# Reading a binding site on a YokE-like PH domain

A phenylalanine sits in a short helix of our target, the YokE-like PH domain-containing protein from Alkalibacterium, where three side chains of a 76-residue minibinder gather around it. We change that binder step by step, comparing each variant with the best so far, the parent sequence. Every structure and binding effect here is computed, not measured.

Target: MNNKINTLEQEEDTVKDILKELDITINNNYFRAEKGVRPALHKLFSYSMIYLGYIMKFYYLTFTNDQLILFEAPDSRDAVKENITRIKYEDIEEFTVEKKFIKYYIQFKYDNKQYYFYIDADGAYSFTGLNTSDTNFHSLKERNFMGLLNK

Starting binder: MTAEEKAYFVDMLSYIFHYVRKGNRTWERLYRKLYRRFRDESPEIRDVLEALREAARRGDLDALLKRAEELVRMVA

Folding the sequences together gives this model.
Amino acid sequence: MNNKINTLEQEEDTVKDILKELDITINNNYFRAEKGVRPALHKLFSYSMIYLGYIMKFYYLTFTNDQLILFEAPDSRDAVKENITRIKYEDIEEFTVEKKFIKYYIQFKYDNKQYYFYIDADGAYSFTGLNTSDTNFHSLKERNFMGLLNK
Amino acid sequence: MTAEEKAYFVDMLSYIFHYVRKGNRTWERLYRKLYRRFRDESPEIRDVLEALREAARRGDLDALLKRAEELVRMVA
């Protein structure tokens, strides 16, 4: 497929296009994260190359004025994101962000499901080198993730 | 190697495998970071890292997996 995304920069460009199509204001308010399971179980699975090679999934989390926008990182520049999840902040419970080991961990509950996201935005142990994602993650931390950290 | 360095090492191998499988050249940048950081840990680790690169360049997922698993065992 000639429109395949071949770099993280192309991926981010595509994400910005998706956000603009959704009429979402971009103001240092999105970042890339690995979707996972409970931290102890996630660490165990990280040692299985078969598991990670076939099921590893990255998402973009975007924090708007009143909701979290969640979608899987696109595989192509022509991707139409039909699986966009929109979560009003009032429906998010137990939102936490903490640094454990070499990653930041976001956890929250929505619709009786527990969500885990792992972010590598920490200096010497940043895996991806997406400076925008790192900058945006820290900018959101300074804003208490739009108030979610103090709900 | 510290526990943090071991975790980083293993996670980077996982990302490299992921991006090679998808045909995404981001694996090249990840490999360079991994190699620069860990090439001096031992000659054995350096040799397997170089074999890993050759498997990745060929897109040989079986060889890539074998070398990645070998590296994981070496740092465990």
């Amino acid at each position: 497929m000639n429109n395949k995304i071949n770099t993280l920069e192309q991926e981010e460009d595509t994400v910005k296009d998706i956000l603009k199509e959704l009429d979402i204001t971009i103001n240092n308010n999105y970042f890339r994260a690995e979707k996972g399971v409970r931290p102890a179980l996630h660490k165990l699975f990280s040692y299985s190359m078969i598991y990670l090679g076939y099921i590893m999934k990255f998402y973009y989390l975007t924090f708007t004025n009143d909701q979290l926008i969640l979608f899987e990182a696109p595989d192509s520049r022509d991707a139409v994101k039909e699986n966009i999840t929109r979560i009003k902040y009032e429906d998010i419970e137990e939102f936490t962000v903490e640094k454990k080991f070499i990653k930041y961990y976001i956890q929250f509950k929505y619709d009786n499901k527990q969500y885990y996201f792992y972010i590598d935005a920490d200096g010497a142990y940043s895996f991806t080198g997406l400076n925008t994602s790192d900058t945006n993650f820290h900018s959101l931390k300074e804003r208490n993730f739009m108030g979610l950290l103090n709900k | 190697m510290t526990a943090e360095e071991k975790a980083y090492f293993v996670d980077m191998l996982s990302y490299i495998f992921h991006y090679v499988r998808k045909g995404n050249r981001t694996w090249e940048r990840l490999y360079r970071k991994l190699y620069r950081r860990f090439r001096d840990e031992s000659p054995e680790i350096r040799d397997v890292l170089e074999a890993l690169r050759e498997a990745a360049r060929r897109g040989d997922l079986d060889a890539l997996l074998k070398r990645a698993e070998e590296l994981v065992r070496m740092v465990a």

## 1. What do two lysines do?

Binder Arg29 to Lys alters a residue that salt-bridges target Glu9 and hydrogen-bonds to the Thr128 backbone. Leu65 to Lys replaces a contact with target Ile50.

Result: The variant ranks far lower. No reliable binding pose emerges, so neither change can be singled out.

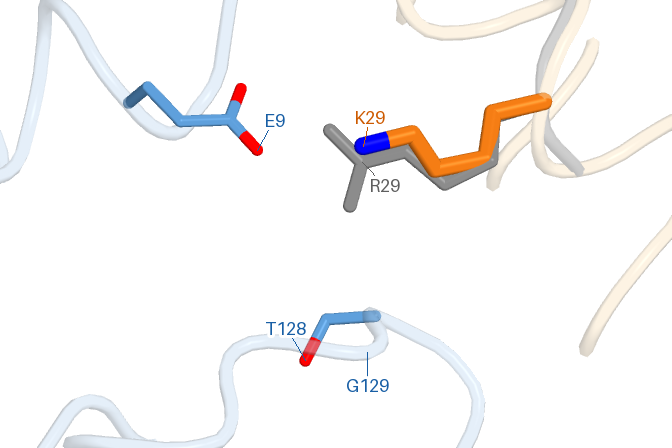
Arg29 to Lys, overlaid on the parent's pose near Glu9 and Thr128, with the old side chain gray, the new orange and the target blue. Throughout, dashed lines are the polar contacts of just the one model drawn; some don't hold up in repeat predictions, and the text doesn't count them.

## 2. How do changes across two helices fare?

The binder takes Ala7 to Gly, Arg21 to His and Lys33 to Glu. Ala7 touches target Phe101, while Arg21 and Lys33 hydrogen-bond to the backbones of target Gly53 and Ser126.

Result: Predicted affinity falls. His21 still rests on target Tyr54, but both hydrogen bonds vanish, and glycine may also loosen the helix.

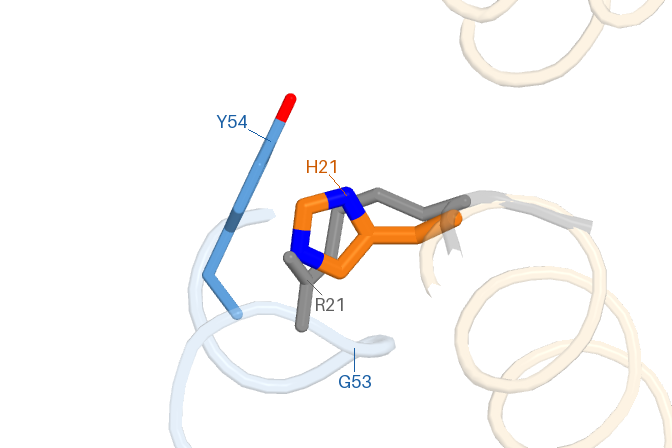
Arg21 to His beside target Gly53 and Tyr54.

## 3. What about shorter polar side chains?

Binder Tyr19 to Asp replaces a hydrogen-bond partner of target Arg32. Arg29 to Thr revisits the link to target Glu9.

Result: The pair is expected to hurt. Neither new residue keeps a steady contact, probably for lack of reach.

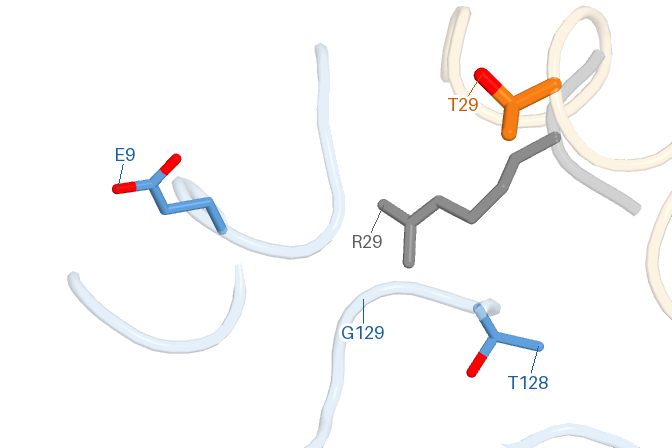
Arg29 to Thr near target Glu9 and Thr128.

## 4. What happens midway along the first helix?

The changes are Ser14 to Ala and Tyr15 to Asp. Ser14 touches target Leu52. Tyr15 hydrogen-bonds to target Glu34 and Lys103 and lies against Met56, Phe58 and Phe127.

Result: A large predicted loss follows, with no dependable pose. Putting a negative charge near Glu34 in place of a well-packed ring is the likelier cause.

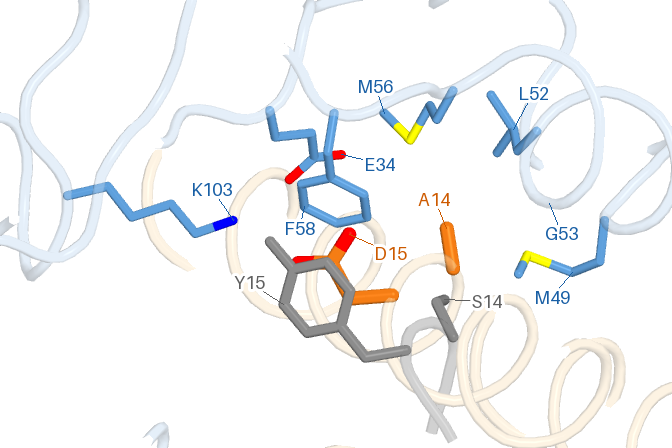
Tyr15 to Asp and Ser14 to Ala near target Glu34, Leu52 and Phe58.

## 5. How does a new polar trio do?

The binder takes Glu4 to Arg, Tyr8 to Gln and Glu69 to Asn. Glu4 touches target Phe101, Ile102 and Tyr125, Tyr8 meets Tyr125 and Phe127, and Glu69 has no regular partner.

Result: This ranks far higher and becomes the parent sequence. Arg4 salt-bridges target Asp122, Gln8 hydrogen-bonds to its side chain and backbone, and Asn69 meets target Met49. Shedding two negative charges may suit a site bearing several acids, though the three changes share the credit.

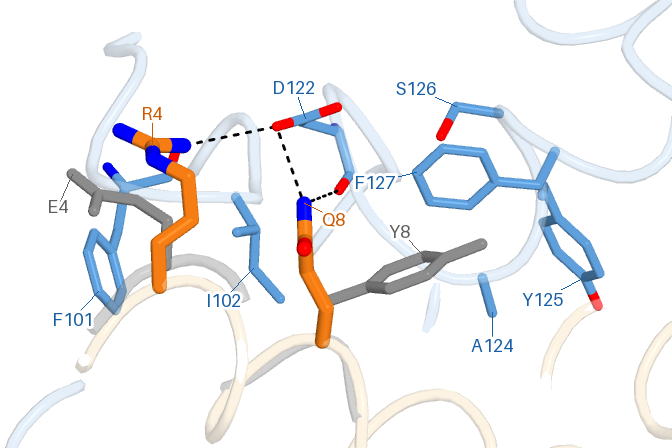
Glu4 to Arg and Tyr8 to Gln near target Phe101, Asp122 and Phe127.

## 6. What do a shorter amide and a ring bring?

Binder Gln8 to Asn shortens a partner of target Asp122. Arg25 to Tyr changes a residue whose backbone pairs with that of target Asn6.

Result: Predicted affinity drops sharply. Tyr25 keeps the backbone bond, but Asn8 seems too short to reach Asp122, and binder Arg4 loses its salt bridge too.

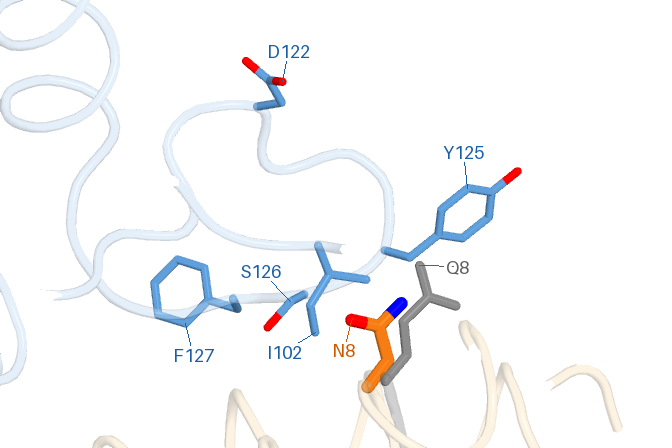
Gln8 to Asn near target Asp122 and Tyr125.

## 7. How do an acid and two rings fit?

The changes are Met12 to Asp, Leu13 to Phe and Ala68 to Phe. Met12 touches target Ala124, Leu13 grazes Met49, and Ala68 rests on Met49.

Result: The trio comes out far behind in the prediction. The rings meet target Leu52 and Met49, but Asp12 lies against Phe127, probably a poor home for a charge. Binder Gln8 also loses its bonds to target Asp122.

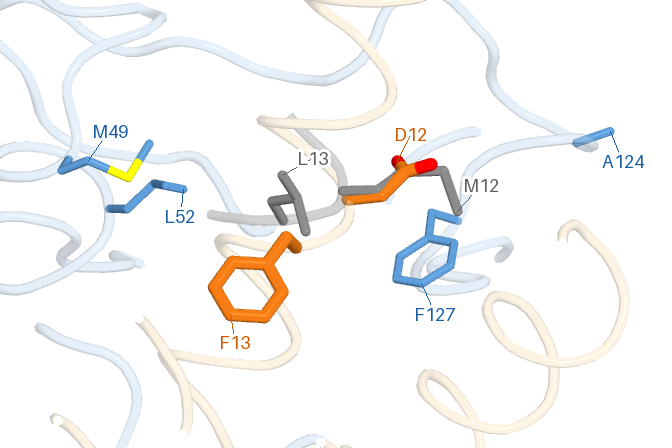
Met12 to Asp and Leu13 to Phe near target Met49, Leu52 and Phe127.

## 8. What happens at the binder's tip and loop?

Ala3 to Leu enlarges a residue that brushes target Phe101. Asn24 to Asp adds charge against target Asn6 and Thr7.

Result: The variant ranks much lower. Leu3 meets Phe101 and Asp24 keeps both neighbours. Binder Asn69 leaves target Met49, but the contacts hardly explain so large a drop.

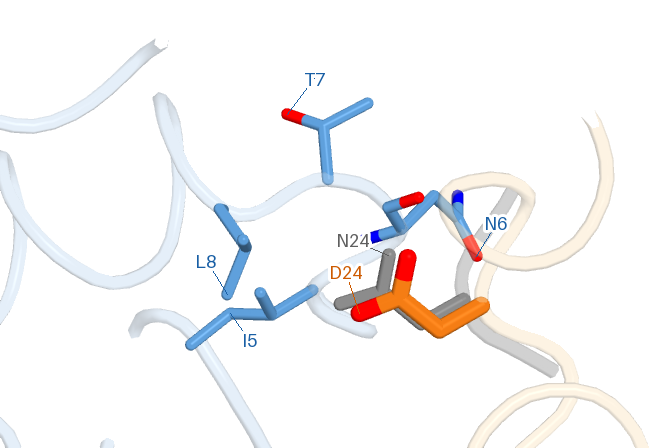
Asn24 to Asp beside target Asn6 and Thr7.

## 9. What does a less polar face do?

The binder takes Gln8 to Tyr, Asp11 to Met and Leu65 to Met. Gln8 bonds to target Asp122. Asp11 salt-bridges target Lys103 and hydrogen-bonds to the Ala124 backbone, and Leu65 touches Met49 and Ile50.

Result: This is a large predicted loss. Tyr8 packs against target Ile102, Tyr125 and Phe127, but Met11 makes only glancing contact and Met65 keeps just Ile50. The extra packing apparently cannot repay the lost polar bonds.

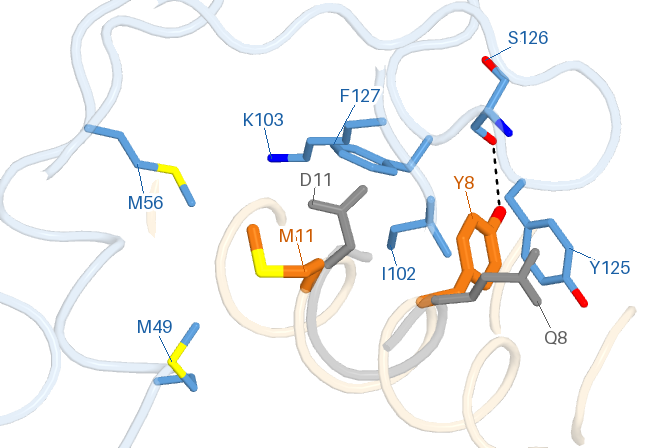
Asp11 to Met and Gln8 to Tyr near target Lys103, Tyr125 and Phe127.

## 10. How do two rings on the first helix fare?

Binder Ser14 to Phe enlarges a residue touching only target Leu52. Lys22 to His replaces a salt-bridge partner of target Asp75.

Result: Predicted affinity rises, and both changes join the parent sequence. Phe14 spans target Glu34, Leu52, Met56 and Phe58, while His22 makes little contact. Filling this largely hydrophobic patch probably outweighs the lost salt bridge. Binder Gln8 now rests on target Phe127.

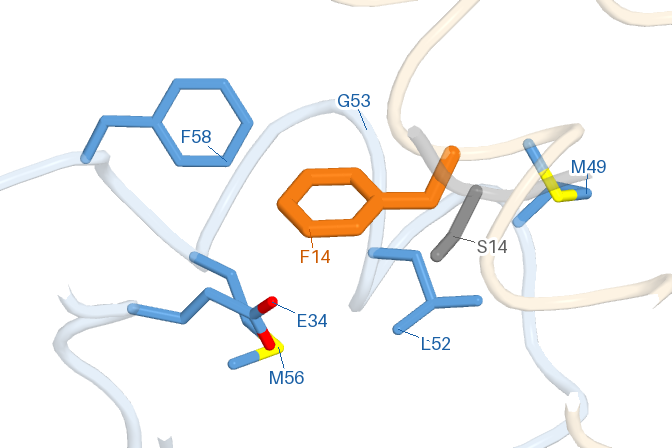
Ser14 to Phe among target Glu34, Leu52, Met56 and Phe58.

## 11. What about two basic replacements?

Binder Leu13 to Arg changes a contact with target Met49. Arg25 to Lys keeps the charge at the backbone pairing with target Asn6.

Result: The design ranks far lower and has no trustworthy pose. A charge against Met49 could be responsible, but the two effects cannot be separated.

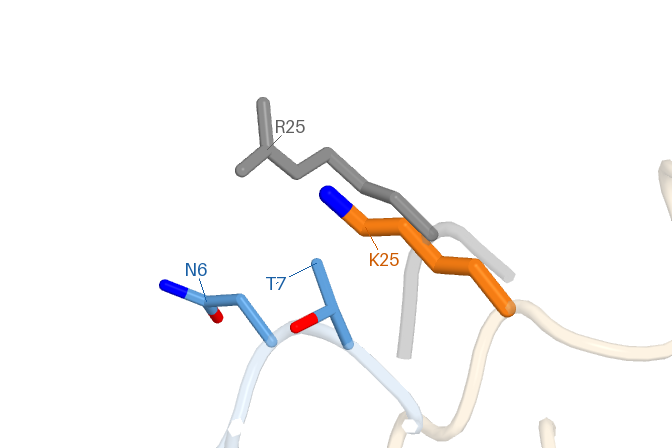
Arg25 to Lys, overlaid on the parent's pose near target Asn6 and Thr7.

## 12. What if an arginine changes address?

The changes are Tyr15 to Arg and Arg25 to Ile. Tyr15 now hydrogen-bonds to target Glu34 and Asp120 and touches Phe58 and Thr128. Arg25 pairs with the target's Asn6 backbone.

Result: These are expected to hurt badly. Ile25 keeps the pairing. Arg15 salt-bridges Glu34 but sits close to positive target Arg32 and Lys103. With step 4, this suggests that the mixed charges here favor a neutral side chain.

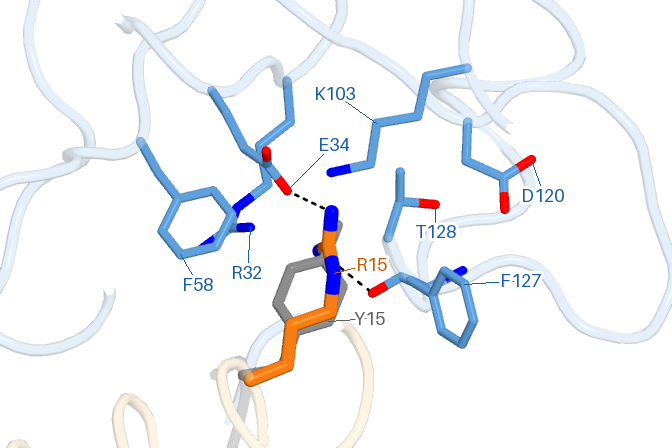
Tyr15 to Arg among target Arg32, Glu34, Phe58 and Lys103.

## 13. How do three scattered changes add up?

The binder takes Ala3 to Glu, Phe17 to Leu and Arg37 to Lys. Phe17 covers target Gly53 and Tyr54, while Ala3 only skims Tyr47 and Phe101, and Arg37 skims Phe127.

Result: The variant comes out behind in the prediction. Leu17 shifts to target Met49, and the other two make little or no contact. A flat ring probably fits better over glycine's exposed backbone.

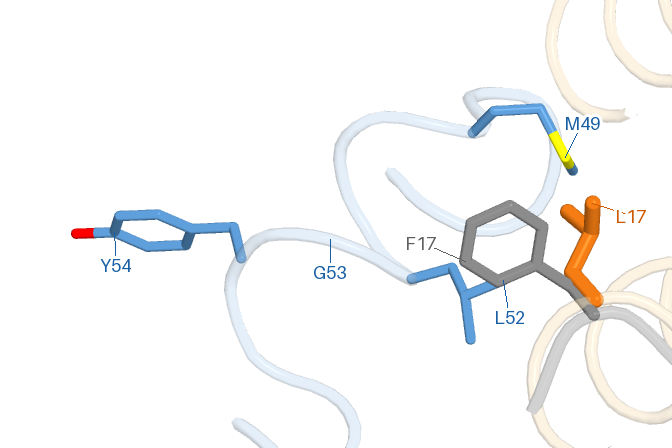
Phe17 to Leu near target Met49, Gly53 and Tyr54.

## 14. What do two tyrosines do?

Binder His18 to Tyr changes a contact with target Phe58. Thr26 to Tyr replaces a residue that touches target Leu8 and hydrogen-bonds to its backbone.

Result: Predicted affinity falls steeply. Tyr18 stays on Phe58, and Tyr26 bonds to the target's Thr128 and Gly129 backbones instead of Leu8. Binder Arg29 loses target Glu9, so the added bulk may disturb this corner.

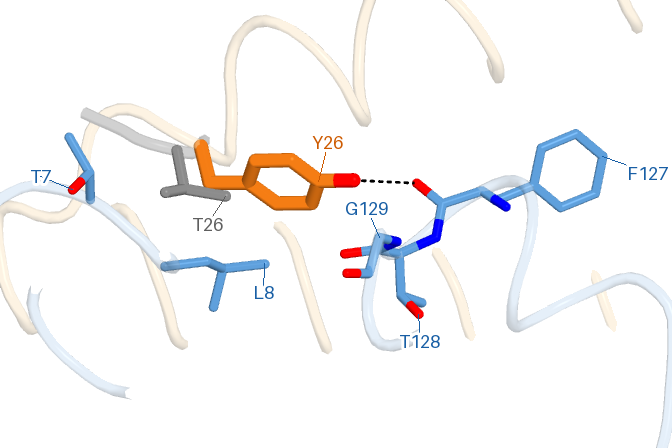
Thr26 to Tyr near target Leu8, Thr128 and Gly129.

## 15. What about glycine and methionine?

The changes are Lys6 to Gly and Gln8 to Met. Lys6 grazes target Tyr47, and Gln8 lies on target Phe127.

Result: The ranking is essentially unchanged, so the parent sequence stays. Gly6 has no steady partner and Met8 keeps Phe127. With Phe14 present, position 8 apparently need not be polar.

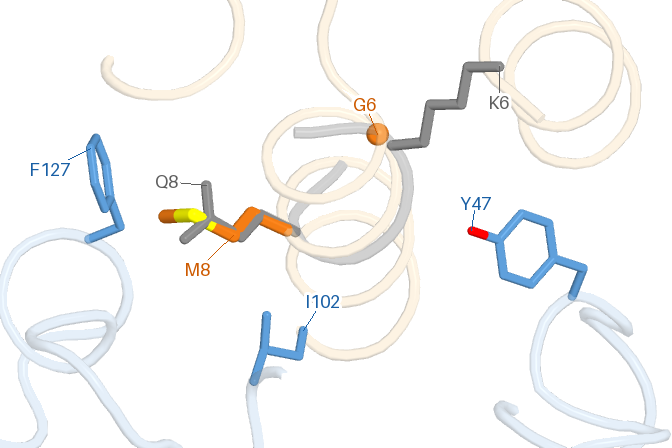
Gln8 to Met and Lys6 to Gly near target Tyr47 and Phe127.

## 16. What happens around the target's Phe127?

The binder takes Met12 to Asp, Leu30 to Phe and Lys33 to Val. Met12 and Lys33 touch target Phe127, Lys33 also bonds to the Ser126 backbone, and Leu30 meets Thr128.

Result: This is a predicted loss. Phe30 adds contacts with target Tyr125 and Phe127, but Asp12 leaves Phe127 and Val33 cannot make the hydrogen bond. Those losses may outweigh the new packing.

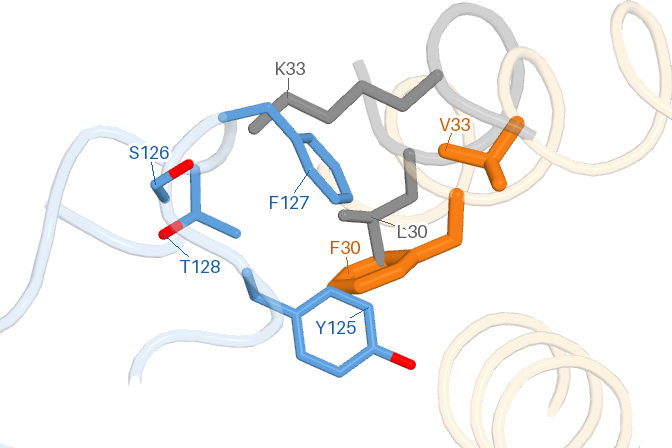
Leu30 to Phe and Lys33 to Val near target Ser126, Phe127 and Thr128.

## What does this target want?

The best design comes from step 10 and ranks far above the start, with a confidently predicted interface. It carries Arg4, Gln8, Phe14, His22 and Asn69.

Final binder: MTAREKAQFVDMLFYIFHYVRHGNRTWERLYRKLYRRFRDESPEIRDVLEALREAARRGDLDALLKRANELVRMVA

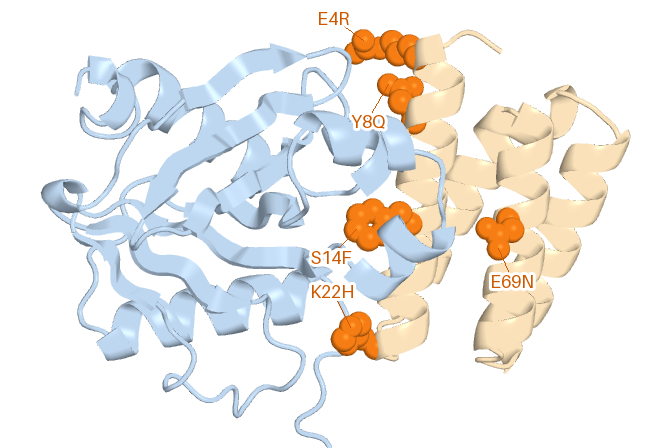
The final complex, with the target pale blue, the binder pale orange and the changed side chains as orange spheres.

Most changes came in groups, so single-position preferences are inferences. The predictions favor an aromatic centre on the binder's first helix: Phe14 against target Leu52, Met56 and Phe58, Tyr15 bonding to Glu34 and Asp120, and Phe17 over Gly53 and Tyr54. They also favor nonpolar binder residues at 12 and 13, facing target Phe127 and Met49.

Around that centre, they favor keeping polar anchors: binder Asp11 to target Lys103, Thr26 to the Leu8 backbone, Arg29 to Glu9, and Lys33 to the Ser126 backbone. Arg4 with Gln8 suits the target's Phe101 and Phe127 side, and Met8 appears tolerable. Every variant replacing binder Arg25 ranks far lower, though its backbone contact does not explain why.

The predictions argue against charges at binder positions 12, 13 and 15, bulk at 26, and trading polar anchors for extra packing.